# A minibinder for streptococcal ribulose-phosphate 3-epimerase

The target is a portion of ribulose-phosphate 3-epimerase from Streptococcus: MSNNKIAPSILAADYANFASELKRIEETSAEYVHIDIMDGQFVPNITFGADVVASMRKHSKLVFDCHLMVVNPERFVDAFAQAGADIMTIHAESTLHIHGALQKLKKLA

The starting binder has 65 residues: RDEFARIAQQYEYEVEYEYEYGDTYIYIMRIGEDGDYYEYMVLIMFQNENGLIIVVERYERVRKQ

A model of the two together, with the target as the first chain:
């Protein structure tokens, strides 16, 4: 139960039931949901990708705070923007080309 | 920008420094210690042309003086 946080994370949620997990968060005072994207390389765990986030978007009006814990996130930022991310968080340490990654992020649709 | 402040509050660390440089906001929070070093999280935030908010997290270690 994460209903006392401003941005509850769905990391511990039942991934078979995202729609109900999101509705439970919406029944709290939370306005944001923290969505942890892991690739198994930047961190030693794998969660899910942009297609899953796009499915979650259909079931929620929350602000989607997508935290990309992935190496070379510039490869994926278009997909997460299209999936409906409202906030996109990357790690400076995840790429050798942070300037290029930031230039791409400035232009995302 | 009030929205950047709300985002920084999610981290639940005290903001020691904050700077505004054009459309970019920078928050620096002490998050811990590691031996002779203080550990910081630096948040660099801006909003792109289409309304997407970008946050860059940068970990820094600064030797205690």
């Amino acid at each position: 139960m994460s209903n006392n946080k401003i941005a509850p994370s769905i990391l511990a949620a039942d991934y078979a039931n995202f729609a109900s997990e999101l509705k439970r968060i919406e029944e709290t005072s939370a306005e944001y949901v923290h969505i942890d994207i892991m690739d198994g390389q930047f961190v030693p765990n794998i969660t899910f990708g942009a297609d899953v986030v796009a499915s979650m978007r259909k079931h929620s009006k929350l602000v989607f705070d997508c935290h990309l814990m992935v190496v070379n996130p510039e490869r994926f930022v278009d997909a997460f923007a299209q999936a409906g991310a409202d906030i996109m968080t990357i790690h400076a340490e995840s790429t050798l080309h942070i300037h290029g990654a930031l230039q791409k992020l400035k232009k995302l649709a | 920008r009030d929205e950047f402040a709300r985002i920084a509050q999610q981290y639940e660390y005290e903001v020691e420094y904050e700077y505004e440089y054009g459309d970019t906001y920078i928050y620096i929070m002490r998050i811990g210690e590691d031996g002779d070093y203080y550990e910081y999280m630096v948040l660099i935030m801006f909003q792109n042309e289409n309304g997407l908010i970008i946050v860059v997290e940068r970990y820094e270690r600064v030797r205690k003086q």

The site centers on target residues D86 to E93, whose strand pairs backbone to backbone with the binder's fourth strand. On one side, binder F46, N48 and N50 meet the target helix and loop running from L102 to A109. On the other, the binder's helix reaches target E31, Y32 and I87. All structures and binding effects described here are computed, and none is measured in the laboratory.

1. The first design combines T24->E, E39->D, I53->P and Y59->R in the binder, and predicted binding is essentially unchanged. E24 gains a salt bridge to target K106. Proline has no amide hydrogen to donate, and position 53 loses its backbone hydrogen bond to target D86, along with its packing on I87. Gains and losses may cancel. The starting binder remains the working design.

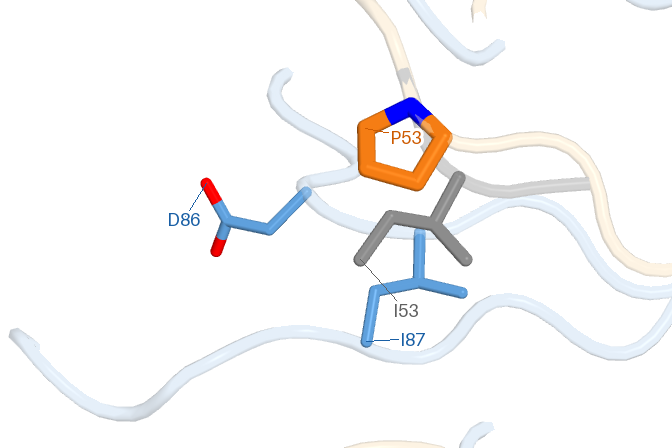
I53->P beside target D86 and I87, with the old side chain gray, the new one orange and target residues blue. Dashes in these pictures mark polar contacts in a single prediction; some don't hold up in repeat predictions, and the text doesn't count them.

2. Q10->S and V55->A together are expected to help. A55 preserves the backbone bonds to target M88 and I90 and still touches T89, while helix position 10 only grazes the target with either side chain. Elsewhere, binder I7 gains packing on target Y32, and binder E49 and N50 bond to the backbone of target K106 and K107, respectively. The benefit may come from this closer seating. This becomes the working design.

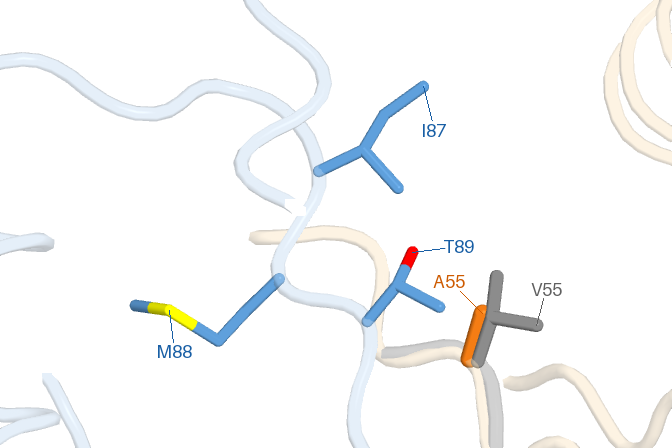
V55->A with target I87, M88 and T89.

3. With A55->V, E57->V, R58->K and Y59->R, all in the fourth strand, predicted binding is improved again. The backbone bonds persist, and V57 still lies against target H91 but gives up T89. No added contact explains the gain, though valine's preference for strands could stiffen the pairing edge. All four substitutions are carried forward.

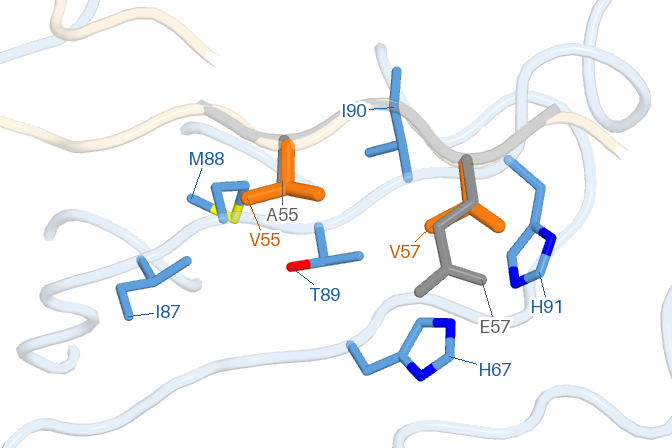
E57->V and A55->V with target H67 and I87 through H91.

4. The set E3->D, N48->D, E49->Q and L52->Y is expected to hurt greatly. No reliable bound arrangement emerges. In the working design, N48 hydrogen-bonds to the backbone of target L105 and L108, and L52 nestles among D86, I87, M88 and L108. Aspartate lacks asparagine's donor group, and tyrosine may be too large for the leucine's place. The set is dropped.

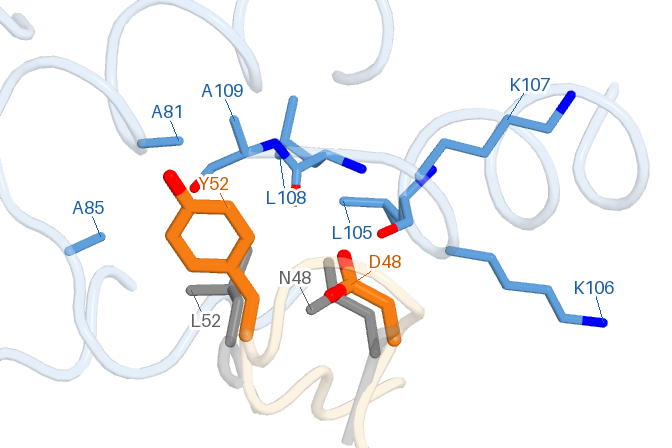
L52->Y and N48->D, overlaid on the earlier pose, with target A81, A85 and L105 through A109.

5. Returning two positions to their starting residues, V57->E and R59->Y, reduces predicted binding. E57 regains target T89, but binder I7 loses target Y32 and binder N50 loses its bond to target K107. At least one of the reversed substitutions therefore appears useful, and both V57 and R59 stay.

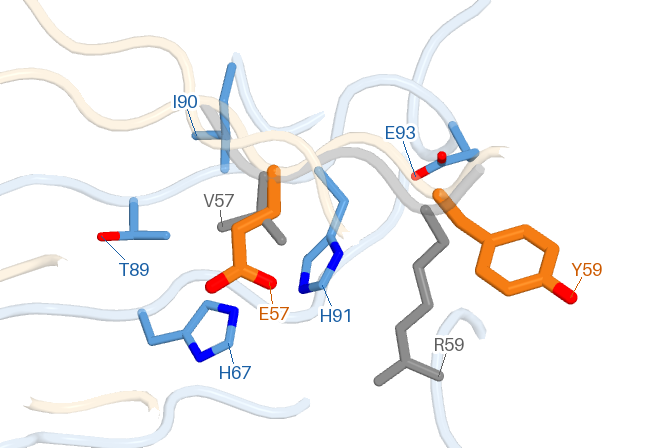
V57->E and R59->Y with target H67, T89, I90, H91 and E93.

6. After I7->Y, Q9->W, N48->D and V56->Y, predicted binding is sharply reduced. The binder adopts another pose. Position 7 leaves target Y32 and I87 for P73, E74, V77 and I90, position 56 moves from target I90 and A92 to I87, and neither W9 nor D48 holds a stable contact. Added bulk and the missing amide at 48 could each disturb the original fit. None is retained.

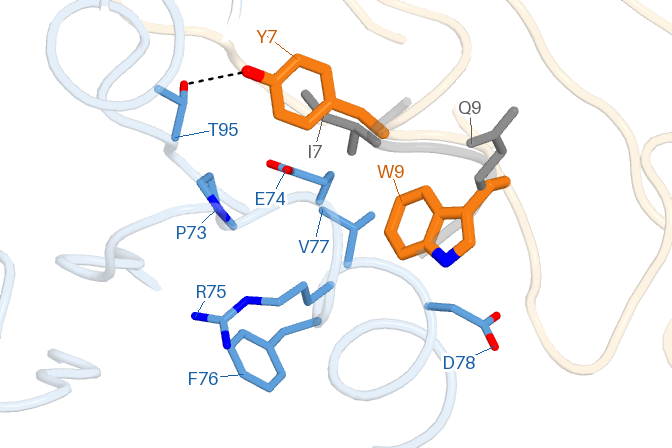
I7->Y and Q9->W, with the binders superimposed, near target P73 through D78 and T95.

7. Two substitutions to smaller side chains, I53->V and V56->A, are expected to hurt considerably. V53 keeps the contacts of isoleucine, whereas A56 hardly reaches target I90 and loses A92. Neighboring binder V57 also leaves target H91. Lost nonpolar packing at 56 is the likelier cause, although it is not tested alone. The working design stands.

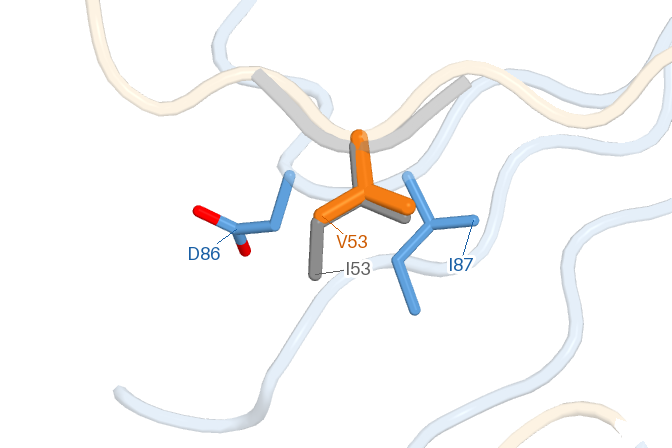
I53->V with target D86 and I87.

8. D2->P, I28->P, M29->F and R59->N improve predicted binding. The first three positions have no persistent contact with the target before or after, and N59 keeps the backbone hydrogen bond to target E93. The contacts do not account for the improvement. All four enter the working design.

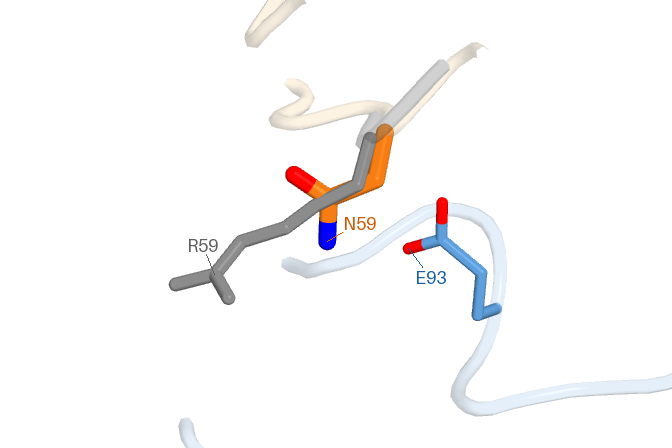
R59->N beside target E93.

9. For N48->H with L52->D, predicted binding falls steeply. The complex has no dependable pose. Aspartate would put a negative charge next to target D86 and the nonpolar M88 and L108, and histidine may be unable to reproduce the bonds that N48 makes to the target backbone. Neither is kept.

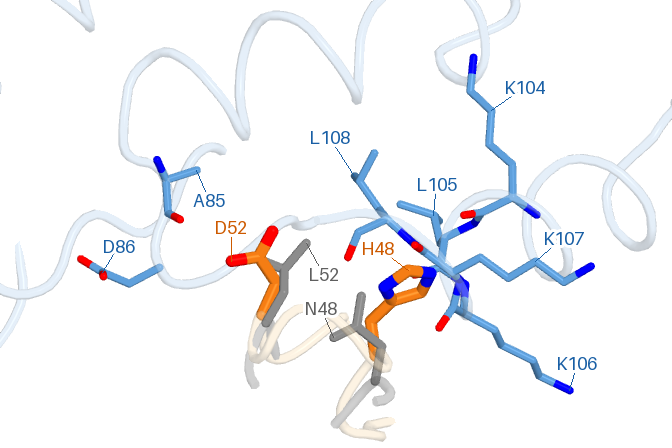
L52->D and N48->H, overlaid on the earlier pose, with target A85, D86 and K104 through L108.

10. The pair I7->V and K58->M is expected to hurt. V7 still meets target Y32 and I87, and M58 still meets A92, while the bond from binder N59 to target E93 changes form. The shorter valine may fill its space less well, but the contacts offer no clear explanation. I7 and K58 remain.

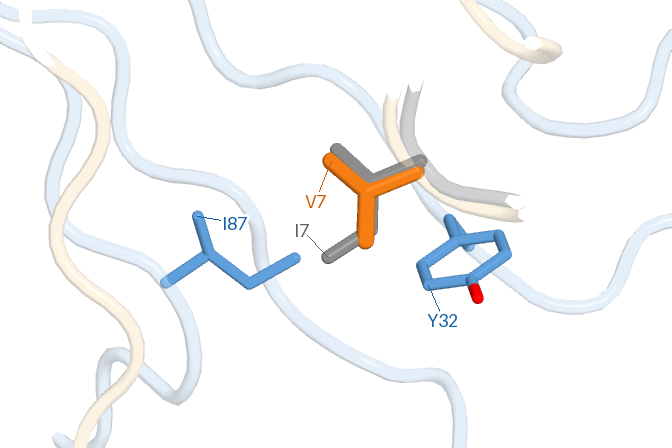
I7->V with target Y32 and I87.

11. E3->Y, S10->E, Y11->F and E12->G, in the helix and following loop, reduce predicted binding. E10 adds target A7 to its contact with I6, and the other three make little or no contact. However, binder I7 loses target Y32 and binder L52 loses target M88, which suggests a looser fit at established packing sites. The working design is unchanged.

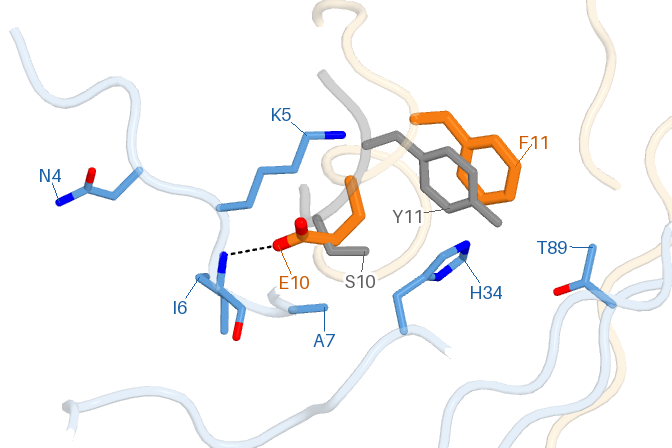
S10->E and Y11->F with target N4 through A7, H34 and T89.

12. When V55->L and V56->I enlarge the middle of the pairing strand, predicted binding is reduced. L55 keeps valine's contacts and I56 additionally reaches target L102, but binder R6 no longer rests on target I6 and Y32. Extra bulk may shift the binder enough to cost packing at its helix. Both valines stay.

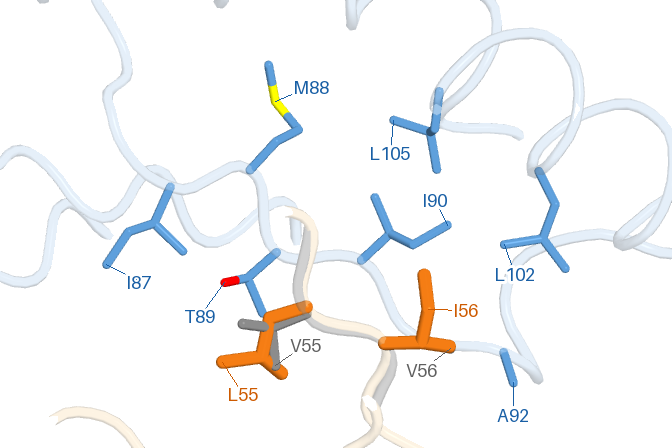
V55->L and V56->I with target I87 through I90, A92, L102 and L105.

13. The combination S10->D, E12->D, V57->R and N59->P is expected to hurt severely. P59 touches target E93 but loses the backbone bond to it. D10 shifts from target I6 to K5, and binder R6 loses both its packing and its salt bridge to target E31. R57 keeps the strand pairing and adds target T89, evidently too little to compensate. The design is set aside.

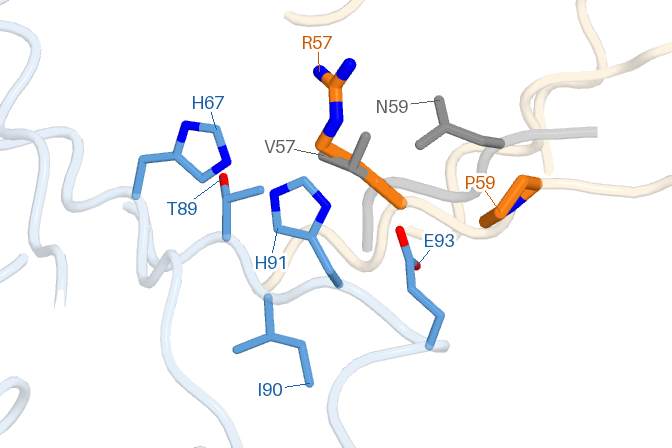
V57->R and N59->P with target H67, T89, I90, H91 and E93.

14. S10->Q, V57->E, K58->R and N59->R, each a residue seen earlier at its position, together reduce predicted binding. The strand contacts survive, but Q10 only brushes the target where serine rested on target I6. Binder R6 again loses target I6, E31 and Y32, so a less settled helix is a plausible cause. None is carried forward.

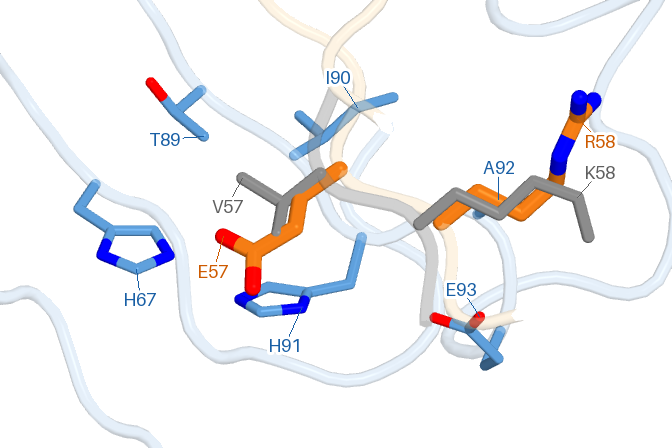
V57->E and K58->R with target H67 and T89 through E93.

15. With N48->D and L52->F, predicted binding is greatly reduced. D48 loses both bonds to the target backbone, as expected of a carboxylate facing carbonyl oxygens. F52 trades target I87 and L108 for A81 and A85, and binder I53 loses its backbone bond to target D86. The ring may pry this end of the strand pair apart. N48 and L52 remain.

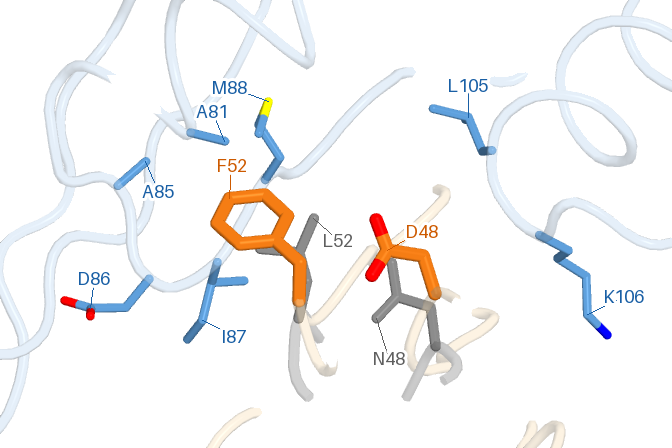
L52->F and N48->D with target A81, A85 through M88, L105 and K106.

16. E3->I, F46->Y, I54->F and V57->N are expected to hurt markedly. I3 gains packing on target Y32, F54 adds target M88 and L108, and N57 keeps valine's contacts. Yet Y46 loses target L102, binder L52 loses target I87, and binder S10 loses target I6. A hydroxyl at 46 and a ring at 54 may crowd the nonpolar cluster. The set is discarded.

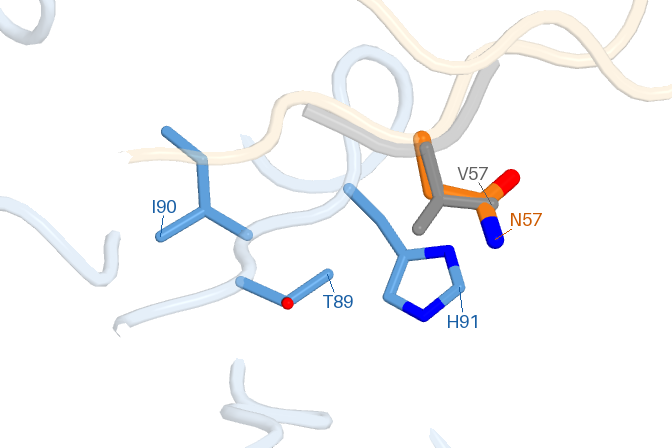
V57->N with target T89, I90 and H91.

The best overall is design 8, with predicted binding greatly improved over the start and a confidently modelled interface. It carries D2->P, Q10->S, I28->P, M29->F, E57->V, R58->K and Y59->N: RPEFARIAQSYEYEVEYEYEYGDTYIYPFRIGEDGDYYEYMVLIMFQNENGLIIVVVKNERVRKQ

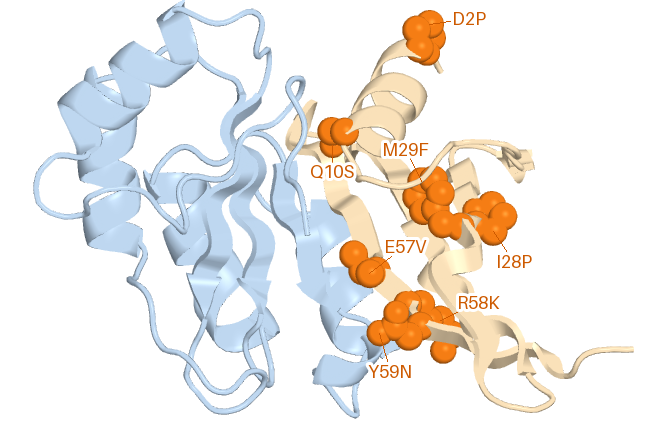
The final complex, with the target pale blue, the binder pale orange and side chains that differ from the start as orange spheres.

The predictions favor a binder strand paired with target D86 through E93, with backbone bonds from positions 53, 55, 57 and 59. Proline at 53 or 59 removes a bond. The preferred side chains are nonpolar and moderate in size: L52, I53, I54 and valine at 55 through 57, with alanine also tolerated at 55. K58 and N59 finish the strand.

Beside the strand, the predictions favor F46 against target L102 and K106, and the neutral amides of N48 and N50 bonded to the backbone of target L105, K107 and L108. On the binder's helix, they favor R6 paired with target E31, I7 against target Y32 and I87, and a small serine at 10.

Because substitutions come in groups, individual effects remain inferences. The predictions argue most strongly against aspartate or histidine at 48, charge or an aromatic ring at 52, and a much smaller or larger residue at 56. Added contacts generally do not pay when established ones are lost.